# Antibody Fv mutants against holo-[acyl-carrier-protein] synthase

A binder at this site has to cover nonpolar side chains and an exposed, glycine-rich loop while accommodating acidic and basic residues close by. The target is holo-[acyl-carrier-protein] synthase from Actinomycetota, and the binder is an antibody Fv. All structures and outcomes here come from structure prediction, with no measurement of binding.

Target sequence: MIGLGIDAVEVDRFRRTLARTPGIRARLFTPAELEYVSAKADPAPSLAARFAAREAVMKALGVGLGAFGFHDVSVMVETSGQPRLLVSGRAAELSDAAGVTRWHLSITHVDLVAIAAAAAL

Starting design: VH: EVQLVQSGAEVKKPGESLKISCKGSGYTDGLYLIGWVRQMPGKGLEWMGMILVDFGRKYYSEKFKVQVTISADKSISTAYLQWSSLKASDTAMYYCARSELFGTSGYPYWGQGTLVTVSS VL: DIVMTQTPLSLSVTPGQPASISCRSSQSLQLSGGKNLLHWYLQKPGQSPQLLIYEASNRYSGVPDRFSGSGSGTDFTLKISRVEAEDVGVYYCMQNFGAAITFGQGTKVEIK

Numbering is sequential along each chain and follows no antibody scheme. Binder residues are labelled VH or VL, and unlabelled residues belong to the target.

## VL L31F

VL L31F ranks about level with the starting design and is not kept. In CDR-L1, the leucine rests against Arg90 on a target helix. Phenylalanine keeps that contact and also reaches the loop residue Ala67, but the added surface brings no evident benefit.

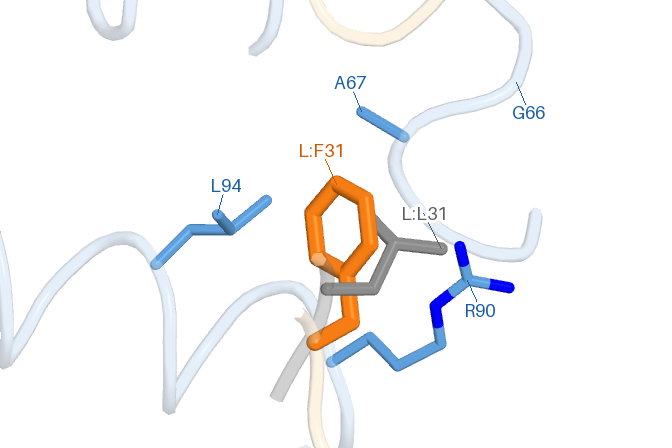
VL L31F is shown with the old side chain in gray, the new one in orange, and target residues including Ala67, Arg90 and Leu94 in blue. In every panel, a dashed line is a polar contact in that particular model; the text follows the consensus of the predictions, so the two can differ.

## VL A99R

With VL A99R, predicted affinity increases, and this mutant becomes the best design so far. The CDR-L3 alanine only grazes the loop from Gly62 to Gly64. Arginine lies along Lys59, Gly62 and Val63, hydrogen bonds to the Val63 backbone and forms a salt bridge with Glu55. Its long, flexible side chain probably helps by following a surface that a methyl group cannot reach.

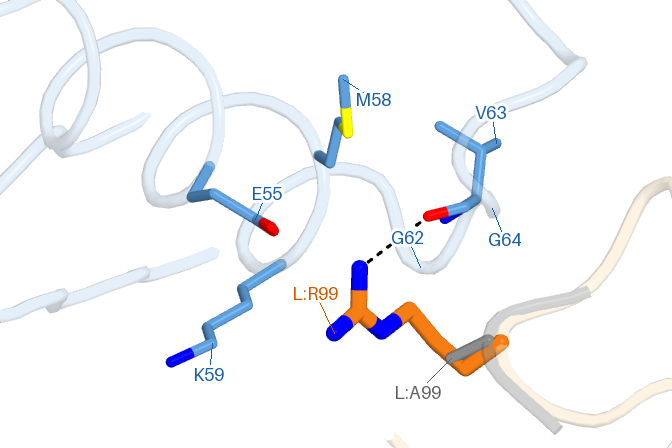
VL A99R is shown with target Glu55, Lys59, Gly62 and Val63.

## VH P108E + VL F97L + VL A100P

The mutant VH P108E + VL F97L + VL A100P scores far below the best design so far and is dropped. Beforehand, VL Phe97 in CDR-L3 sits against Val63 and Leu94 and shares a backbone hydrogen bond with Gly64. Neither VH Pro108 nor VL Ala100 contacts the target consistently.

The mutant cannot be placed reliably on the target, so its contacts are unknown. Losing the aromatic ring could matter, as could reshaping CDR-H3 and CDR-L3 by removing one proline and adding another.

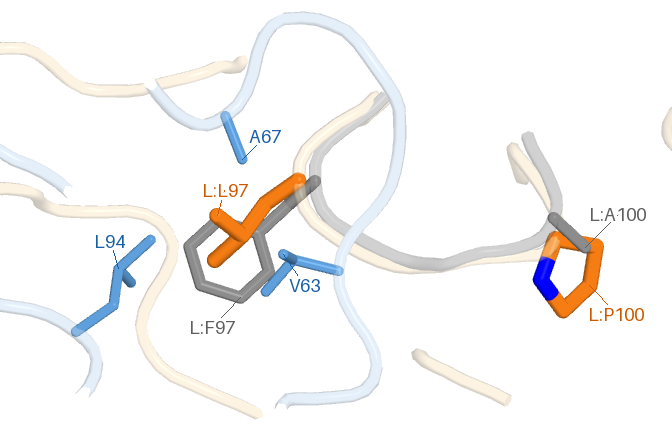
VL F97L and VL A100P are shown with target Val63, Ala67 and Leu94.

## VH G30D + VH S99R + VH S105T

In silico, VH G30D + VH S99R + VH S105T outperforms the best design so far, and all three mutations carry forward. None of the original residues has a stable target contact. VH Asp30 in CDR-H1 now brushes Thr21, and VH Arg99 in CDR-H3 brushes Leu65 and Gly66, while VH Thr105 still makes no lasting contact. Elsewhere, VH Arg57 gains packing against Glu55.

An aspartate may suit the neighbourhood of the basic Arg27, but these light contacts explain little, and no single mutation can take the credit.

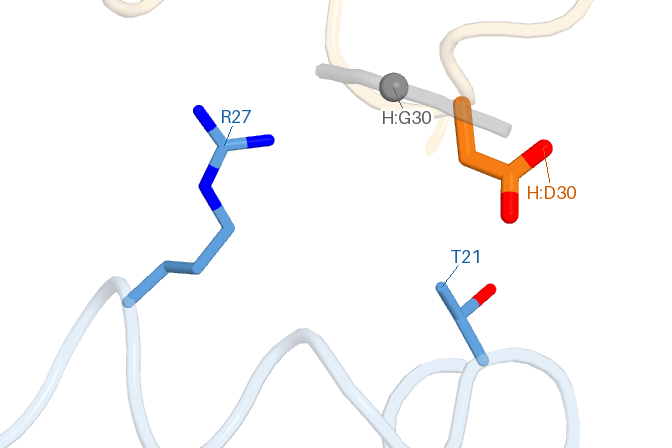
VH G30D is shown with target Thr21 and Arg27.

## VH Y59R

VH Y59R ranks far worse than the best design so far, so tyrosine stays. This CDR-H2 tyrosine hydrogen bonds to Glu55 and lies against both Glu55 and Leu65. Arginine forms a salt bridge with Glu55 and still touches Leu65, as VH Met50 now does too. However, packing is lost between VH Arg57 and Glu55, VH Leu101 and Leu65, and VL Phe97 and Val63. A complementary charge apparently cannot replace a rigid ring bearing a hydrogen bond donor.

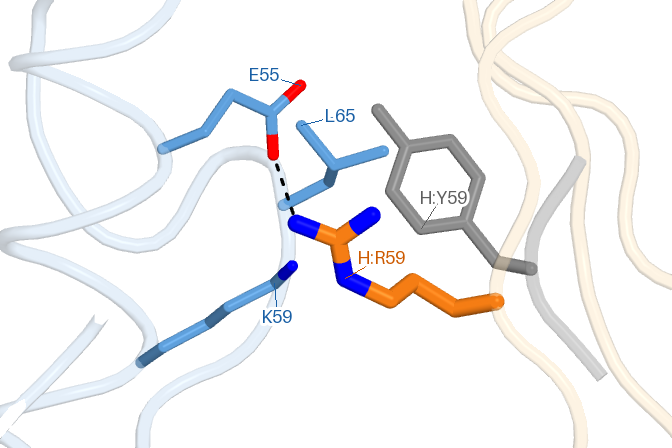
VH Y59R is shown with target Glu55, Lys59 and Leu65.

## VH L31P

Predicted affinity is higher with VH L31P, which joins the best design so far. Leucine and proline at this CDR-H1 position both rest on Ile24, a nonpolar residue in a target helix. The contacts do not account for the gain.

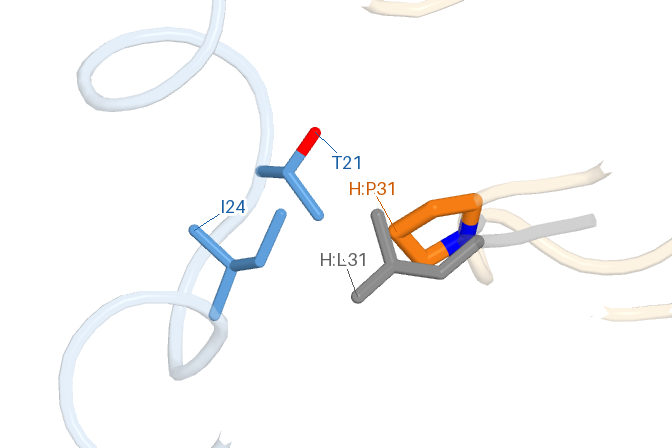
VH L31P is shown with target Thr21 and Ile24.

## VH Y59F

VH Y59F underperforms the best design so far in silico and is set aside. Phenylalanine preserves the packing on Leu65 but loses the tyrosine's hydrogen bond and packing with Glu55. VH Arg57 also loses its salt bridge and packing with that glutamate. Since only the hydroxyl is removed, it probably helps organize the polar contacts around Glu55.

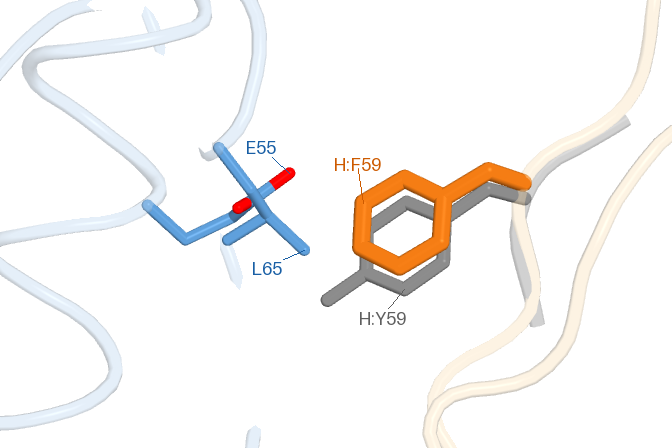
VH Y59F is shown with target Glu55 and Leu65.

## VH D29N + VH G56D + VL L31Q

The combination VH D29N + VH G56D + VL L31Q scores about the same as the best design so far and is not adopted. VH residue 29 skims Thr21 as either aspartate or asparagine. VH Asp56 packs against Arg13 and forms a salt bridge with it, where glycine hardly made contact. VL Gln31 trades the leucine's packing on Ala67 and Arg90 for a hydrogen bond to the Gly66 backbone.

Gains and losses may cancel, or the new polar contacts may only repay the cost of displacing water.

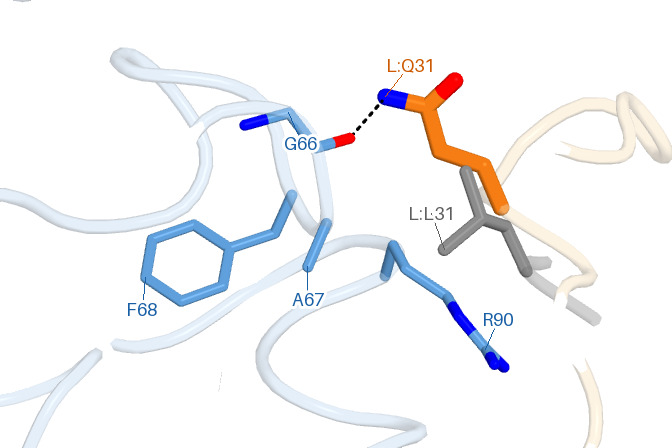
VL L31Q is shown with target Gly66, Ala67 and Arg90.

## VL R99Y

Predicted affinity decreases with VL R99Y, so the best design so far keeps its arginine. In that design, VL Arg99 runs along Lys59, Gly62 and Val63, without its earlier salt bridge to Glu55. Tyrosine retains the Lys59 contact and makes a backbone hydrogen bond with Gly62, but gives up packing on Gly62 and Val63. VH Arg57 also stops packing against Glu55. A flexible chain seems to fit this loop better than a stiff ring.

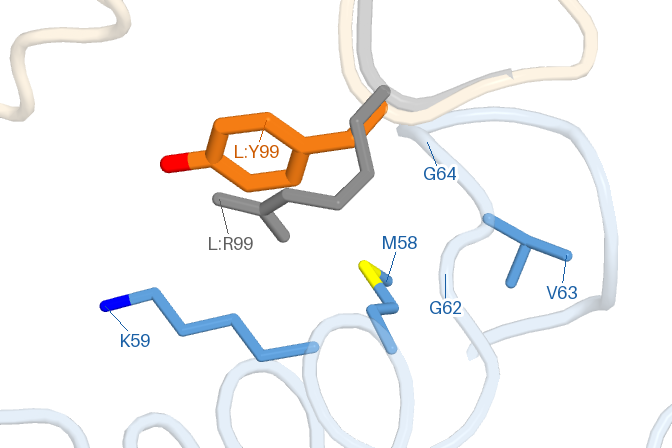
VL R99Y is shown with target Lys59, Gly62 and Val63.

## VH F55T

VH F55T scores far below the best design so far and is discarded. The CDR-H2 phenylalanine spans Phe14, Thr17 and Ile24 on the target's helices. Threonine still meets Phe14 and Thr17, and there is a backbone hydrogen bond to Arg13, but Ile24 is out of reach. This largely nonpolar patch appears to need a bulky hydrophobic side chain.

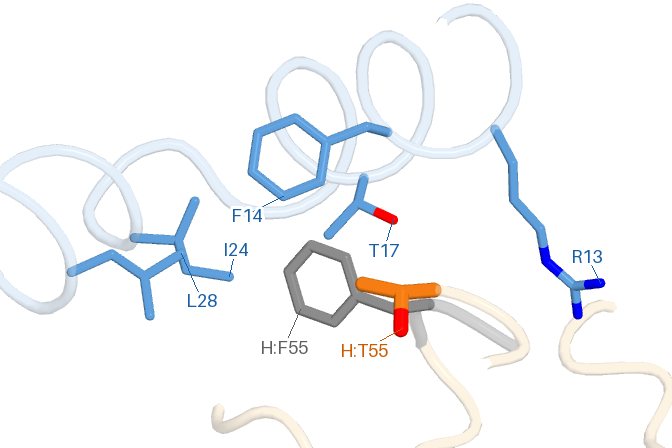
VH F55T is shown with target Arg13, Phe14, Thr17 and Ile24.

## VH R57Q

With VH R57Q, predicted affinity is essentially unchanged, and the best design so far stays as it is. The CDR-H2 arginine forms salt bridges with Asp7 and Glu55, hydrogen bonds to the Ala8 backbone, and lies against Phe51 and Glu55. Glutamine has just a hydrogen bond to Asp7 and the Phe51 contact. The salt bridges may add little overall, perhaps because burying charge is costly and the positive Lys59 is nearby.

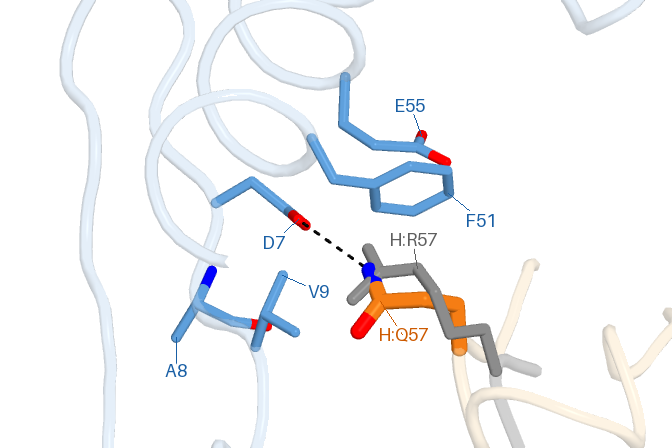
VH R57Q is shown with target Asp7, Ala8, Phe51 and Glu55.

## VL K35I + VL N96T

VL K35I + VL N96T ranks better than the best design so far, and both mutations are kept. In CDR-L1, VL Lys35 has no persistent target contact, whereas isoleucine just reaches Arg90. In CDR-L3, VL residue 96 lightly touches Leu65 before and after. Removing a positive charge near Arg90 may help, but the contacts change little and neither mutation is tested alone.

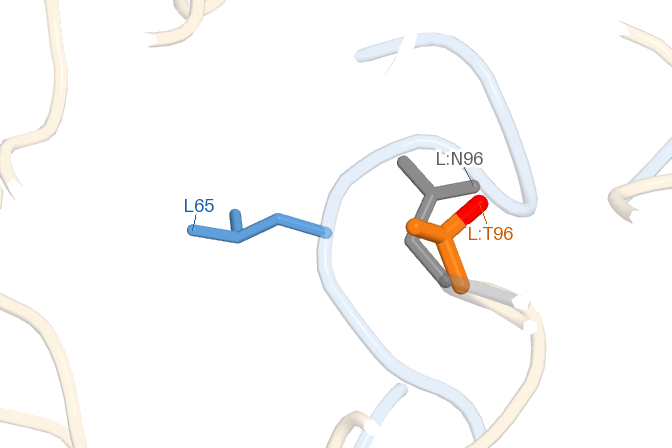
VL N96T is shown with target Leu65.

## VH L33V + VL G98L

Predicted affinity is far lower for VH L33V + VL G98L than for the best design so far, and neither mutation is retained. VH Leu33 in CDR-H1 packs against Leu65, which the shorter valine scarcely reaches. VL Gly98 in CDR-L3 shares a backbone hydrogen bond with Gly64, while leucine makes only glancing contact with that loop. The salt bridges from VH Asp30 to Arg27 and from VH Arg57 to Glu55 also disappear.

Poorer cover of Leu65, a side chain that holds the two backbones apart, or both could be responsible.

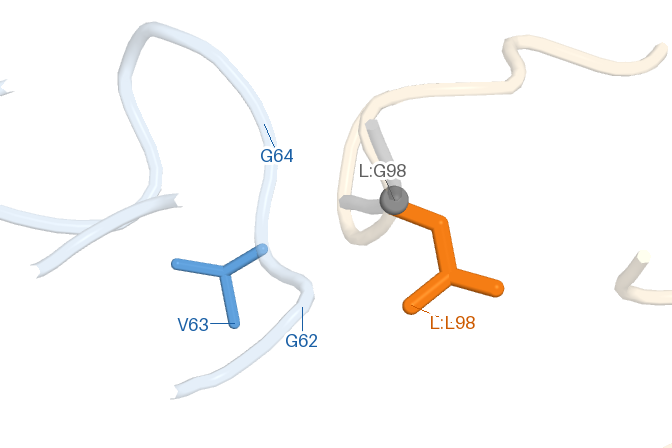
VL G98L is shown with target Gly62, Val63 and Gly64.

## VH P31I

VH P31I ranks on a par with the best design so far, which keeps its proline. Both residues sit against Ile24, and VH Phe102 loses its contact with Leu28 at no apparent cost. The proline ring therefore does not seem essential here.

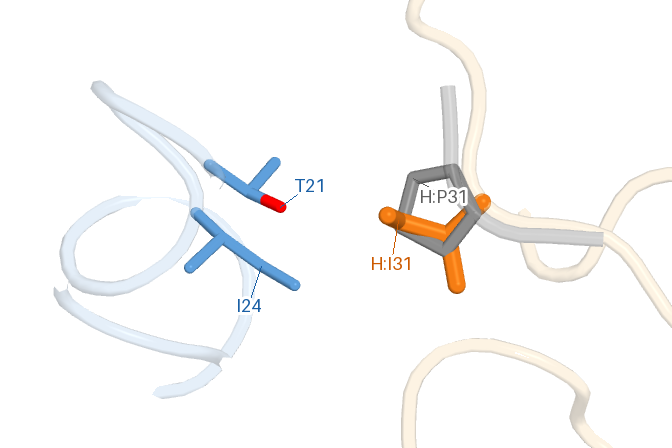
VH P31I is shown with target Thr21 and Ile24.

## Final design

The best design overall is the VL K35I + VL N96T mutant, which also carries VL A99R and VH G30D + VH L31P + VH S99R + VH S105T. It ranks far better than the starting design, and its interface is predicted with confidence.

Final sequences: VH: EVQLVQSGAEVKKPGESLKISCKGSGYTDDPYLIGWVRQMPGKGLEWMGMILVDFGRKYYSEKFKVQVTISADKSISTAYLQWSSLKASDTAMYYCARRELFGTTGYPYWGQGTLVTVSS VL: DIVMTQTPLSLSVTPGQPASISCRSSQSLQLSGGINLLHWYLQKPGQSPQLLIYEASNRYSGVPDRFSGSGSGTDFTLKISRVEAEDVGVYYCMQTFGRAITFGQGTKVEIK

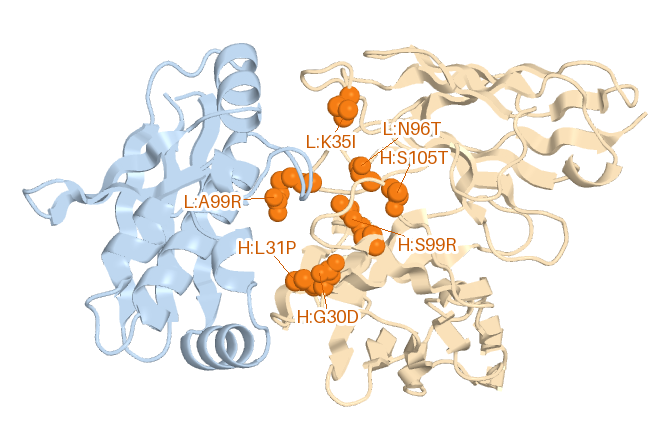
The whole final complex is shown with the target in pale blue, the binder in pale orange, and side chains that differ from the start as orange spheres.

## What the predictions favor

On the nonpolar surfaces, the predictions favor a large hydrophobic residue, VH Phe55, over Phe14 and Ile24. They also favor VH Tyr59, whose ring covers Leu65 while its hydroxyl reaches Glu55. VH Leu33 and VH Leu101 add cover on Leu65, and VH Phe102 rests on Arg27, Leu28 and Phe70, although none of these three is tested alone. At VH position 31, proline ranks above leucine, and isoleucine does about as well as proline.

Along the Gly62 to Gly64 loop, the preferred arrangement has VL Phe97 and VL Gly98 bonding backbone to backbone with Gly64, and a long, flexible arginine at VL position 99. In the final model, VH Asp30 pairs with Arg27, VH Arg99 hydrogen bonds to the Leu65 backbone, and VL position 35 is uncharged, though each of these is favored only as part of a group.

Extra polar contacts do not reliably raise predicted affinity, and VH position 57 tolerates glutamine. The changes to avoid are a small polar residue at VH position 55, loss of the ring or hydroxyl of VH Tyr59, and alanine or tyrosine at VL position 99. On the evidence of combined mutants only, shortening VH Leu33 or disturbing VL Phe97 and VL Gly98 also looks risky.